User: The target is a bacterial protein containing a regulator of ribonuclease activity B domain, and the binder is a nanobody.

Target sequence: MISLQSLHDLFENMRSAPQVDVSARLLWGYFFFGETSEPLELLAEELERLGYTVVRLELTDDEFSYVLHVELIEHHTPQSLFDRNSELEALAAVHEGISYDGMDVGPVS

Starting nanobody: QVQLQESGGGLVQAGGSLRLSCAVSGITSIVAVAYWYRQAPGKQRELVAIILLSLTTDYADSAKGRFTISRDNTKNTVYLQMDNLKPEDTAVYYCNAADTSGSYWGQGTQVTVSS

Predicted starting complex, target first:
Amino acid sequence: MISLQSLHDLFENMRSAPQVDVSARLLWGYFFFGETSEPLELLAEELERLGYTVVRLELTDDEFSYVLHVELIEHHTPQSLFDRNSELEALAAVHEGISYDGMDVGPVS
Amino acid sequence: QVQLQESGGGLVQAGGSLRLSCAVSGITSIVAVAYWYRQAPGKQRELVAIILLSLTTDYADSAKGRFTISRDNTKNTVYLQMDNLKPEDTAVYYCNAADTSGSYWGQGTQVTVSS
Repeated sequence: MISLQSLHDLFENMRSAPQVDVSARLLWGYFFFGETSEPLELLAEELERLGYTVVRLELTDDEFSYVLHVELIEHHTPQSLFDRNSELEALAAVHEGISYDGMDVGPVS
Repeated sequence: QVQLQESGGGLVQAGGSLRLSCAVSGITSIVAVAYWYRQAPGKQRELVAIILLSLTTDYADSAKGRFTISRDNTKNTVYLQMDNLKPEDTAVYYCNAADTSGSYWGQGTQVTVSS
């Protein structure tokens, strides 16, 4: 899991040369991997009830894993993103064979 | 070792209220996800409510509008406020809490709603 200090550094870098306004609501993506699709299908349903948009659940290019990609439009600070990563990791850990793999961010639209 | 202690159950008349508490001890980090489940005799255990670190919540349809899950991160304690209780809410209520290391269950607290 990414440390809080690394997230502080990431946000400082984005502020100093921004193509992206970190003070705004942004499109945050979150990624989960599993060897089978069924646990990811269950997780996707949980995340939809929690307000996430499911972007895709599909076989990876190497064909040995499935990836679940979900999104939220939200604002983050380093602390709130650290907390987000913690709760997503814990949600994934309830299911056997799933891992939380991290996040990305882009502009809305 | 992580321990969860539920409290606040008991006997209450229909239309009444109870507040359940789940105190989490022995955890070295913050509770990342917390759940309340319930199980009535002869029935499967069912999810009642979930709360995240972000304070995002969700509820079973049977609980919406009557139950409220909340948390106090400074005390590592999770609550379930149950209002307008009905006899069908009678069950053992279980707390489940997870951090990045694992998931932990309490031993349950009995809620009995009489008509």

Where is the site?

Reply: It is a mostly helical surface, where the target's Leu50, Ala90, Leu91, Ala93 and Val94 lie among charged residues such as Glu46, Arg49, Asp83, Arg84 and Glu87. Numbering is sequential along each chain, with no antibody scheme. Every structure and outcome here is computed, and the rankings reflect predicted interface scores, not measured affinities.

User: The first step changes the nanobody's alanine 32 to serine, in CDR1. What happens?

Reply: Ala32 grazes the target's Ser86, Glu87 and Ala90. The replacement ranks worse, and no reliable pose emerges. A hydroxyl may be awkward here, but there are no contacts to confirm that.

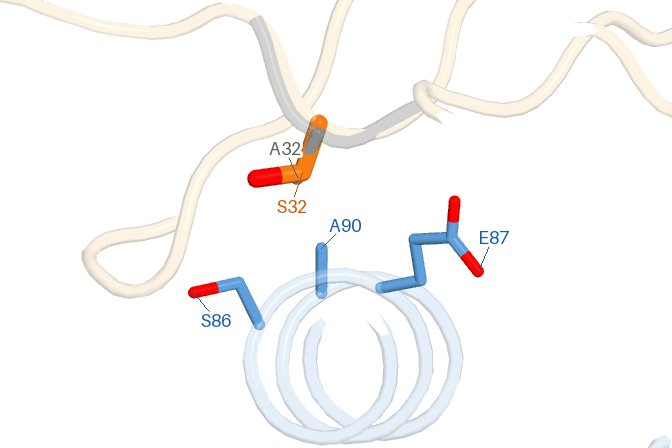
Alanine 32 to serine near target Ser86, Glu87 and Ala90, with the old side chain gray, the new one orange and target residues blue. Throughout, dashed lines are the polar contacts of just the one model drawn; only those that persist from model to model count as bonds in the text.

User: And aspartate 58 to asparagine, in CDR2?

Reply: Asp58 forms a salt bridge with the target's Arg49. The ranking is about level, so aspartate stays. Asn58 still lies against Arg49 and hydrogen-bonds to its backbone, perhaps offsetting the lost charge pairing.

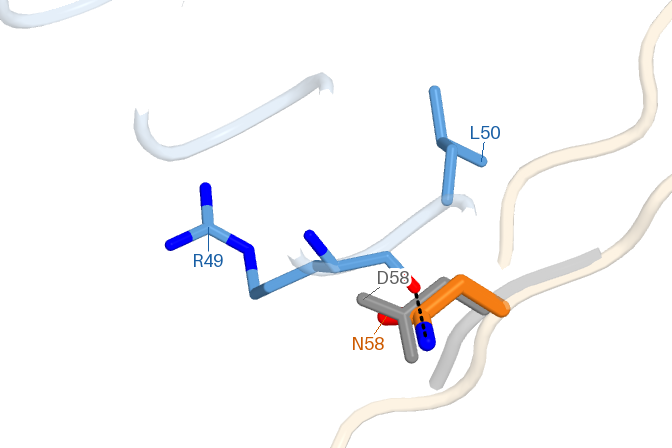
Aspartate 58 to asparagine beside target Arg49 and Leu50.

User: What about serine 103 to alanine, in CDR3?

Reply: Ser103 has no consistent partner. Alanine is superior by the score, and this design becomes the current lead. Its methyl brushes the target's Val94, plausibly a better neighbor for it than for a hydroxyl. The binder's Tyr35 and Ile50 also gain contact with target Glu46 and Leu50, respectively.

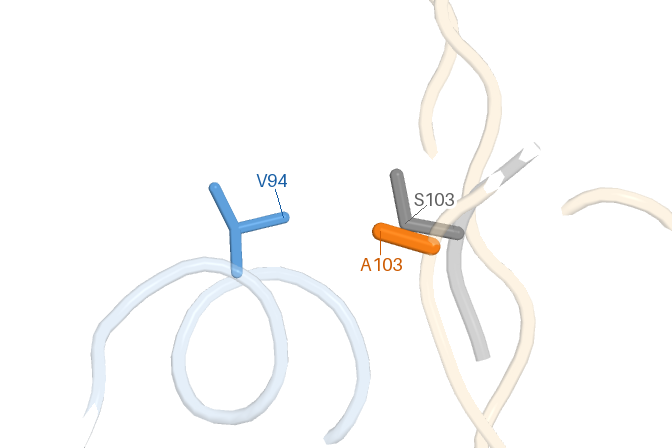
Serine 103 to alanine near target Val94.

User: Serine 54 to threonine, in CDR2?

Reply: Ser54 hydrogen-bonds to the target's Arg84 and Glu87. The score hardly moves, and serine remains. Thr54 lacks the Arg84 bond but keeps those to Glu87 and rests against it, apparently an even trade.

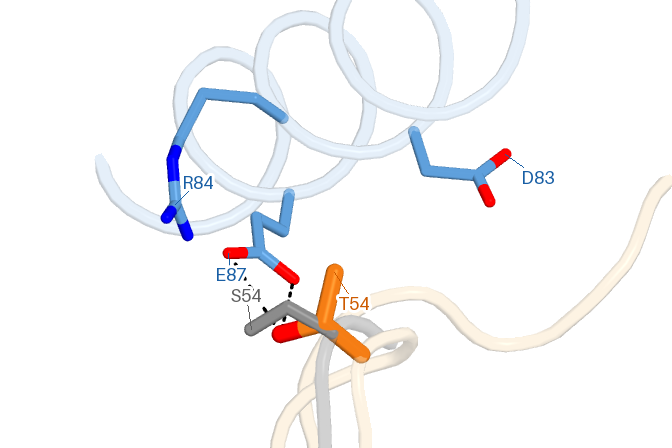
Serine 54 to threonine among target Asp83, Arg84 and Glu87.

User: Suppose serine 54 to glutamate comes with threonine 100 to serine?

Reply: Ser54 has those same bonds, while Thr100 in CDR3 touches the target's Met1, Ser86 and Glu89. The pair brings a large predicted loss, with no dependable pose. Glutamate could be repelled by the target's Asp83 and Glu87, but neither replacement is tested alone.

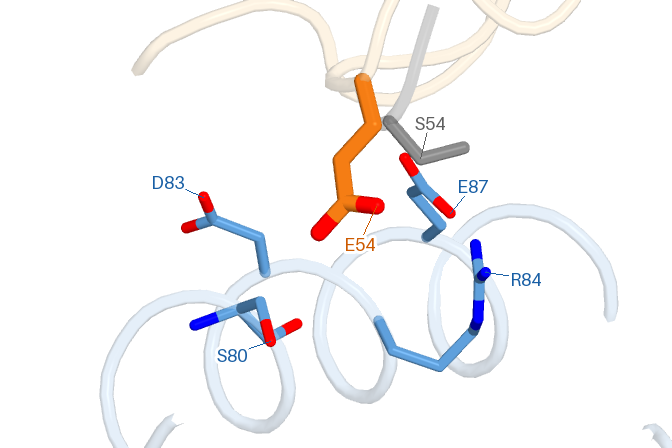
Serine 54 to glutamate near target Asp83, Arg84 and Glu87.

User: How does leucine 52 to methionine do?

Reply: Leu52 in CDR2 sits against the target's Leu50, Glu87 and Leu91. The modelled interaction gets weaker, so leucine stays. Met52 misses Leu91, which may account for the decline.

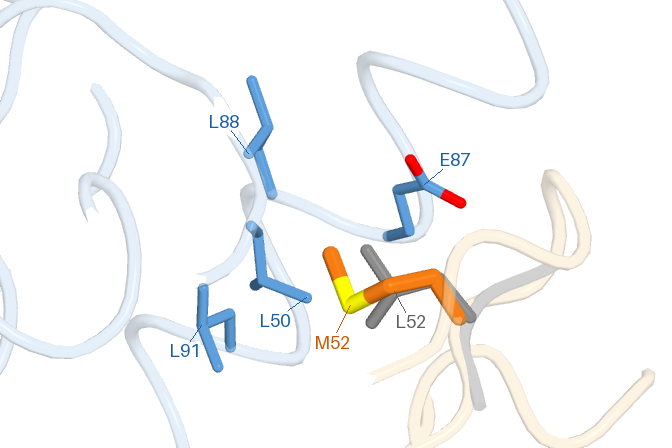
Leucine 52 to methionine beside target Leu50, Glu87 and Leu91.

User: And tyrosine 35 to isoleucine, in CDR1?

Reply: Tyr35 hydrogen-bonds to the target's Glu46. The replacement ranks better and is carried forward. Ile35 meets the target's Val94 instead. That nonpolar pairing seems to outweigh the lost bond and some lost CDR2 contacts, including binder Leu52 with target Leu91.

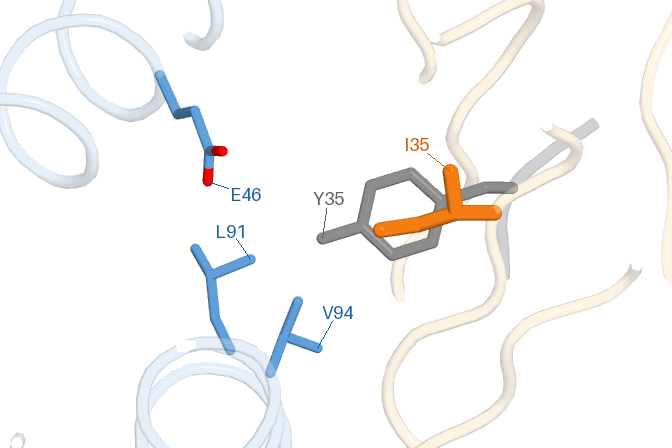
Tyrosine 35 to isoleucine near target Glu46, Leu91 and Val94.

User: Threonine 56 to asparagine?

Reply: Thr56 in CDR2 only skims the target's Leu50. Asparagine yields a predicted gain and joins the current lead. It nestles against Leu50 and hydrogen-bonds to its backbone, probably anchoring the loop.

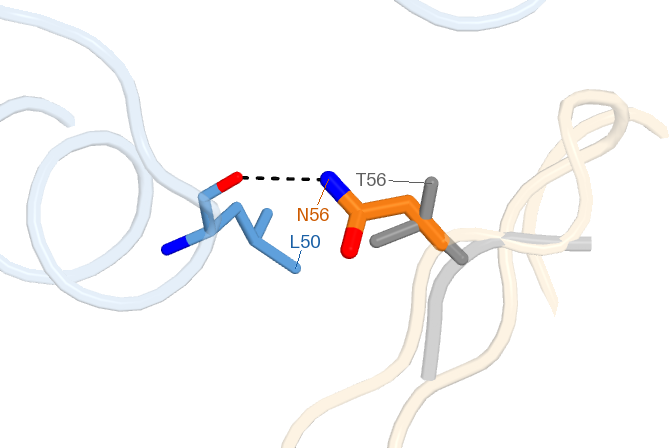
Threonine 56 to asparagine beside target Leu50.

User: What if leucine 52 to methionine, serine 54 to threonine and leucine 55 to aspartate come together?

Reply: Leu52 now touches the target's Leu50 and Glu87, Ser54 bonds to Arg84 and Glu87, and Leu55 has no regular partner. The combination is superior by the score, and all three are kept. Met52 reaches the target's Leu91 this time, Thr54 keeps the bonds and adds packing on Glu87, and Asp55 stays free. Methionine earlier ranks worse alone, so its surroundings may matter, but no single replacement can take the credit.

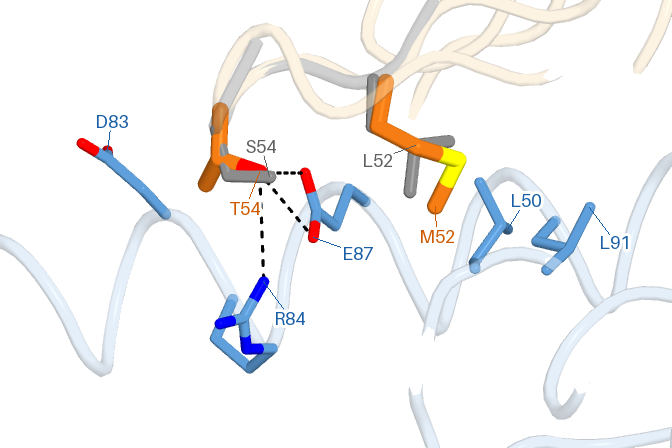
Leucine 52 to methionine and serine 54 to threonine near target Leu50, Arg84, Glu87 and Leu91.

User: Then methionine 52 to threonine?

Reply: Met52 spans the target's Leu50, Glu87 and Leu91. The design ranks worse, and methionine stays. Thr52 hydrogen-bonds to Glu87 but appears too short to cover either leucine.

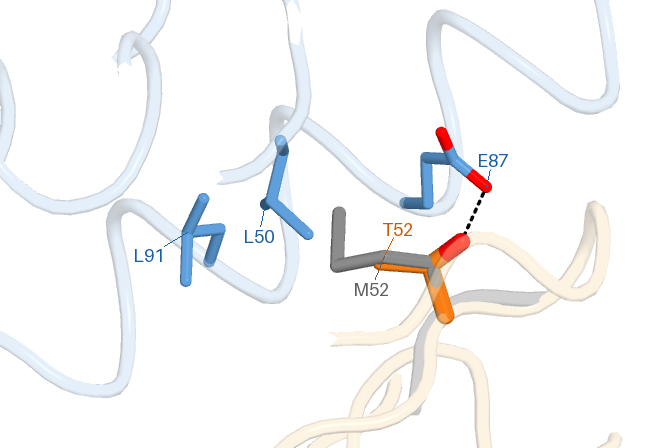
Methionine 52 to threonine near target Leu50, Glu87 and Leu91.

User: Tyrosine 59 to aspartate with alanine 103 to valine?

Reply: Tyr59 in CDR2 bonds through its backbone to the target's Arg49, and Ala103 contacts Ala93 and Val94. The modelled interaction becomes much weaker, so both are discarded. Val103 keeps its partners, but Asp59 has none, and the pose shifts, costing the binder's Leu53 and Thr54 contacts with target Asp83 and Glu87. Either replacement could cause the shift.

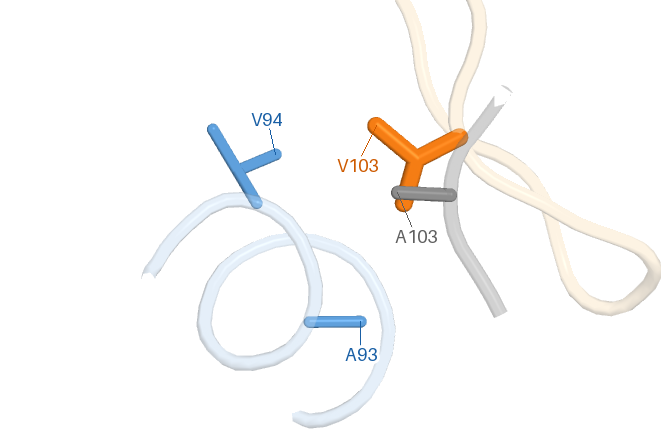
Alanine 103 to valine beside target Ala93 and Val94.

User: What about isoleucine 35 to tryptophan with alanine 103 to phenylalanine?

Reply: Both existing residues lean on the target's Val94, and Ala103 also on Ala93. This pair is far inferior by the score and has no credible pose. Two large rings may overcrowd the patch, though their effects cannot be separated.

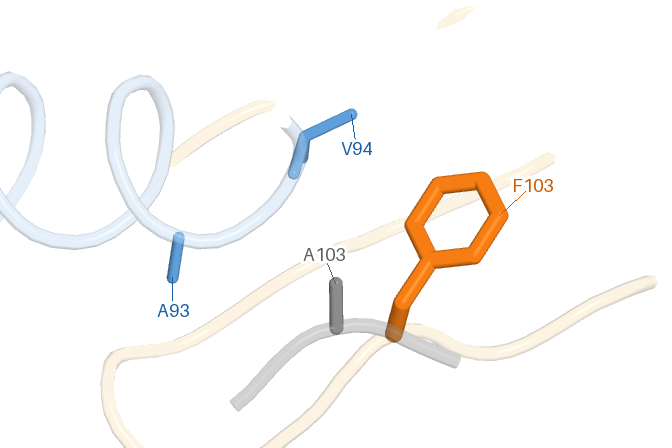
Alanine 103 to phenylalanine near target Ala93 and Val94.

User: And asparagine 96 to leucine with glycine 102 to alanine, in CDR3?

Reply: Asn96 lightly touches the target's Val94, as Gly102 does Ala93. The result ranks better and becomes the current lead. Leu96 settles against Val94, while Ala102 remains at the fringe and binder Ile50 and Ala103 lose some packing. Fuller nonpolar cover of Val94 is a plausible reason, although the leucine is not tested alone.

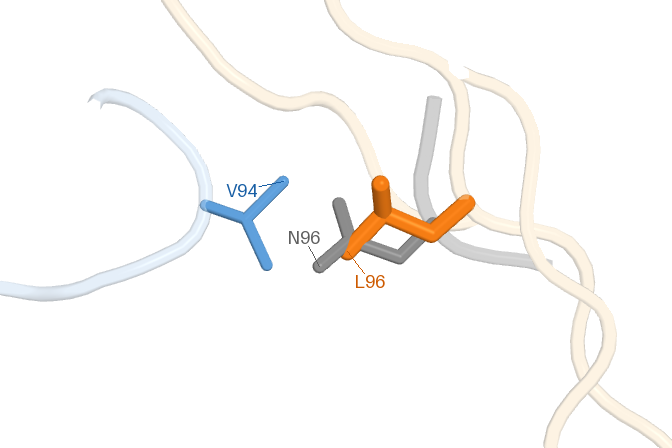
Asparagine 96 to leucine beside target Val94.

User: Valine 33 to phenylalanine?

Reply: Val33 in CDR1 fits against the target's Glu87, Ala90 and Leu91. A large predicted loss follows, and no trustworthy pose is found. The space probably cannot hold a ring.

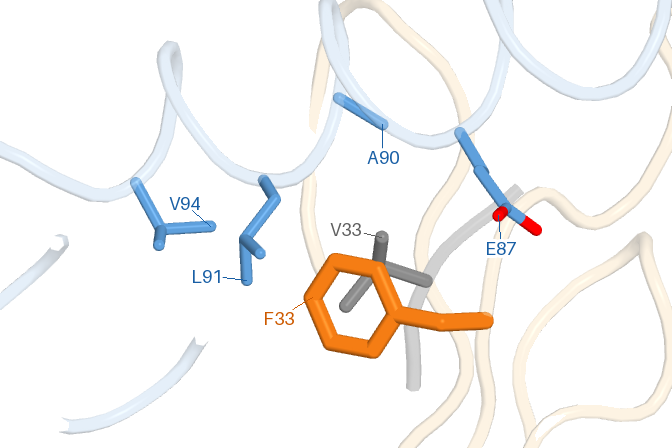
Valine 33 to phenylalanine among target Glu87, Ala90, Leu91 and Val94.

User: What does threonine 54 to serine do now?

Reply: Thr54 bonds to the target's Glu87 and rests on it. The ranking is essentially unchanged, so threonine stays. Ser54 exchanges that packing for a bond to Arg84, again suggesting that either small hydroxyl residue serves.

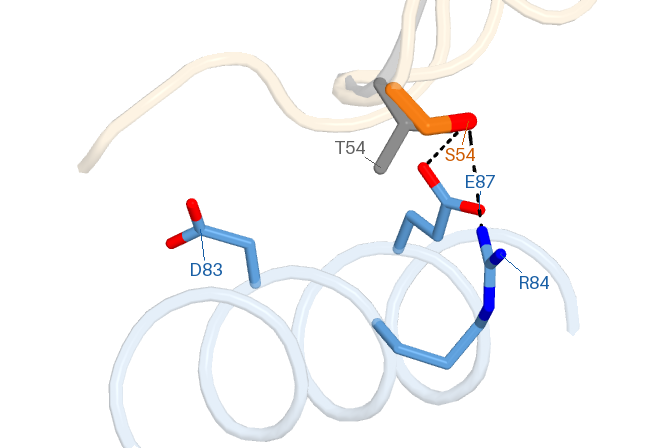
Threonine 54 to serine near target Asp83, Arg84 and Glu87.

User: Isoleucine 50 to tyrosine, in CDR2?

Reply: The binder's Ile50 just reaches the target's Leu50 and Leu91. Tyrosine ranks far worse and is dropped. It contacts target Leu50 and bonds to the backbone of Glu46, but the binder's framework Asp61 loses its salt bridge to Arg49. The extra bulk may disturb that edge of the interface.

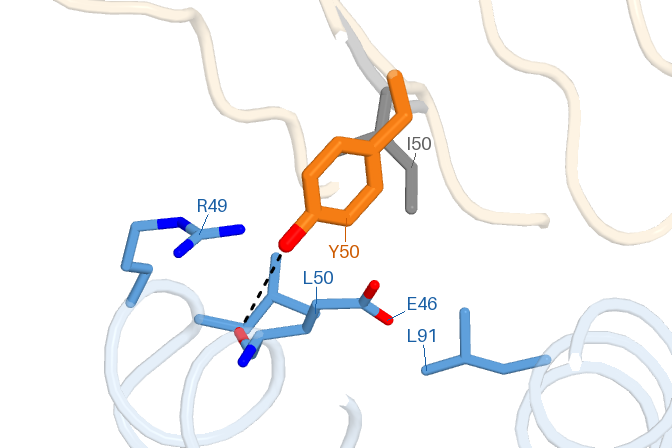
Isoleucine 50 to tyrosine near target Glu46, Arg49, Leu50 and Leu91.

User: And aspartate 99 to glycine?

Reply: Asp99 in CDR3 has only glancing contact with the target's Ala90 and Ala93. Glycine is inferior by the score, so aspartate remains. Those light contacts persist, but the binder's Thr100 leaves target Ser86, perhaps because the loop is more flexible.

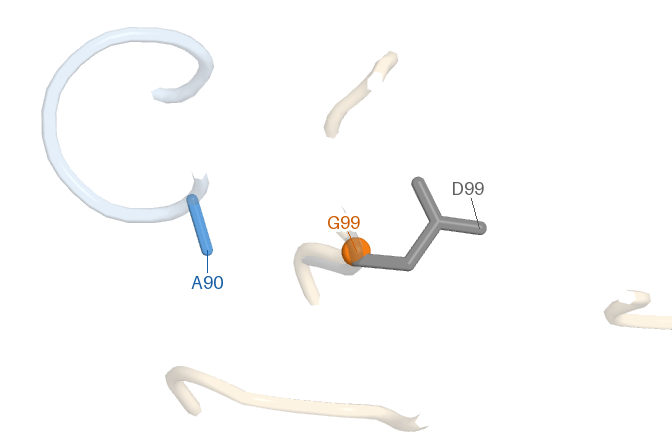
Aspartate 99 to glycine near target Ala90.

User: How about threonine 54 to tyrosine?

Reply: Thr54 holds the target's Glu87 through both backbone and side chain. The modelled interaction weakens sharply, and threonine is retained. Tyr54 bonds to Asp83 instead, and the binder's Ala32 and Asn56 lose target Glu87 and Leu50, respectively. The ring probably displaces the loop.

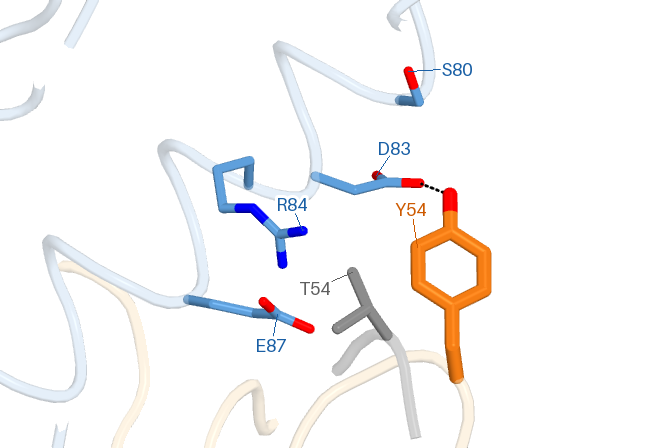
Threonine 54 to tyrosine near target Asp83, Arg84 and Glu87.

User: Asparagine 56 to leucine, leucine 96 to methionine and aspartate 99 to asparagine together?

Reply: Asn56 bonds to the backbone of the target's Leu50, Leu96 covers Val94, and Asp99 skims Ala90 and Ala93. The set ranks far worse and is rejected. Met96 and Asn99 keep similar contacts, but Leu56 cannot make the side-chain hydrogen bond, and binder Ile35 loses Val94. The missing bond is a likely contributor, though it is not isolated.

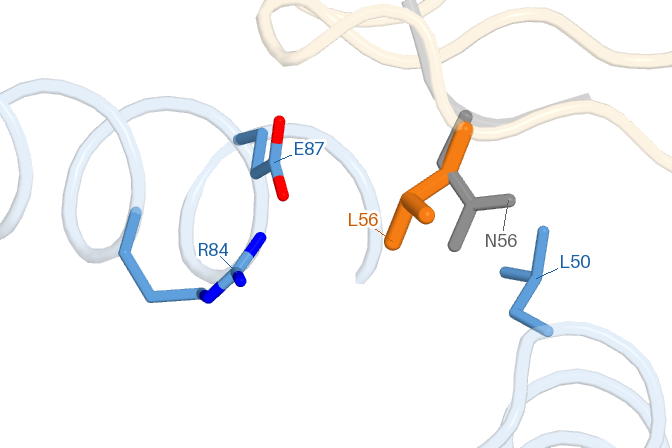
Asparagine 56 to leucine near target Leu50, Arg84 and Glu87.

User: Which design is best overall, and what does this target want?

Reply: The best carries Ile35, Met52, Thr54, Asp55, Asn56, Leu96, Ala102 and Ala103. It ranks far better than the start, with a confidently predicted interface.

Final nanobody: QVQLQESGGGLVQAGGSLRLSCAVSGITSIVAVAIWYRQAPGKQRELVAIIMLTDNTDYADSAKGRFTISRDNTKNTVYLQMDNLKPEDTAVYYCLAADTSAAYWGQGTQVTVSS

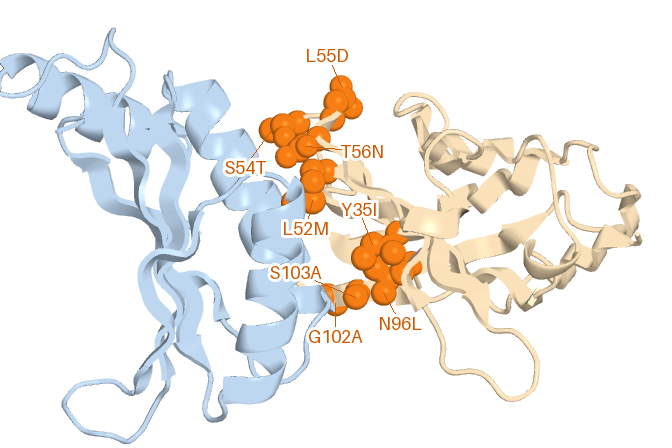
The final complex, with the target pale blue, the binder pale orange and side chains that differ from the start as orange spheres.

The predictions favor modest nonpolar side chains over the target's hydrophobic patch. The binder's Ile35, Leu96 and Ala103 surround Val94, Val33 fits against Ala90 and Leu91, and position 52 needs enough length to reach Leu50 and Leu91, with methionine or leucine depending on context.

Around that patch, they favor compact polar groups: serine or threonine at binder position 54 for the target's Glu87, and Asn56 for the backbone of Leu50. The target's Arg49 pairs with binder Asp61 and Asp58, though asparagine does about as well at 58.

They disfavor aromatic rings at binder positions 33, 50 and 54, serine at 32, threonine at 52 and glycine at 99. Glutamate at 54 and bulkier residues at 103 also look risky, but appear only alongside other replacements.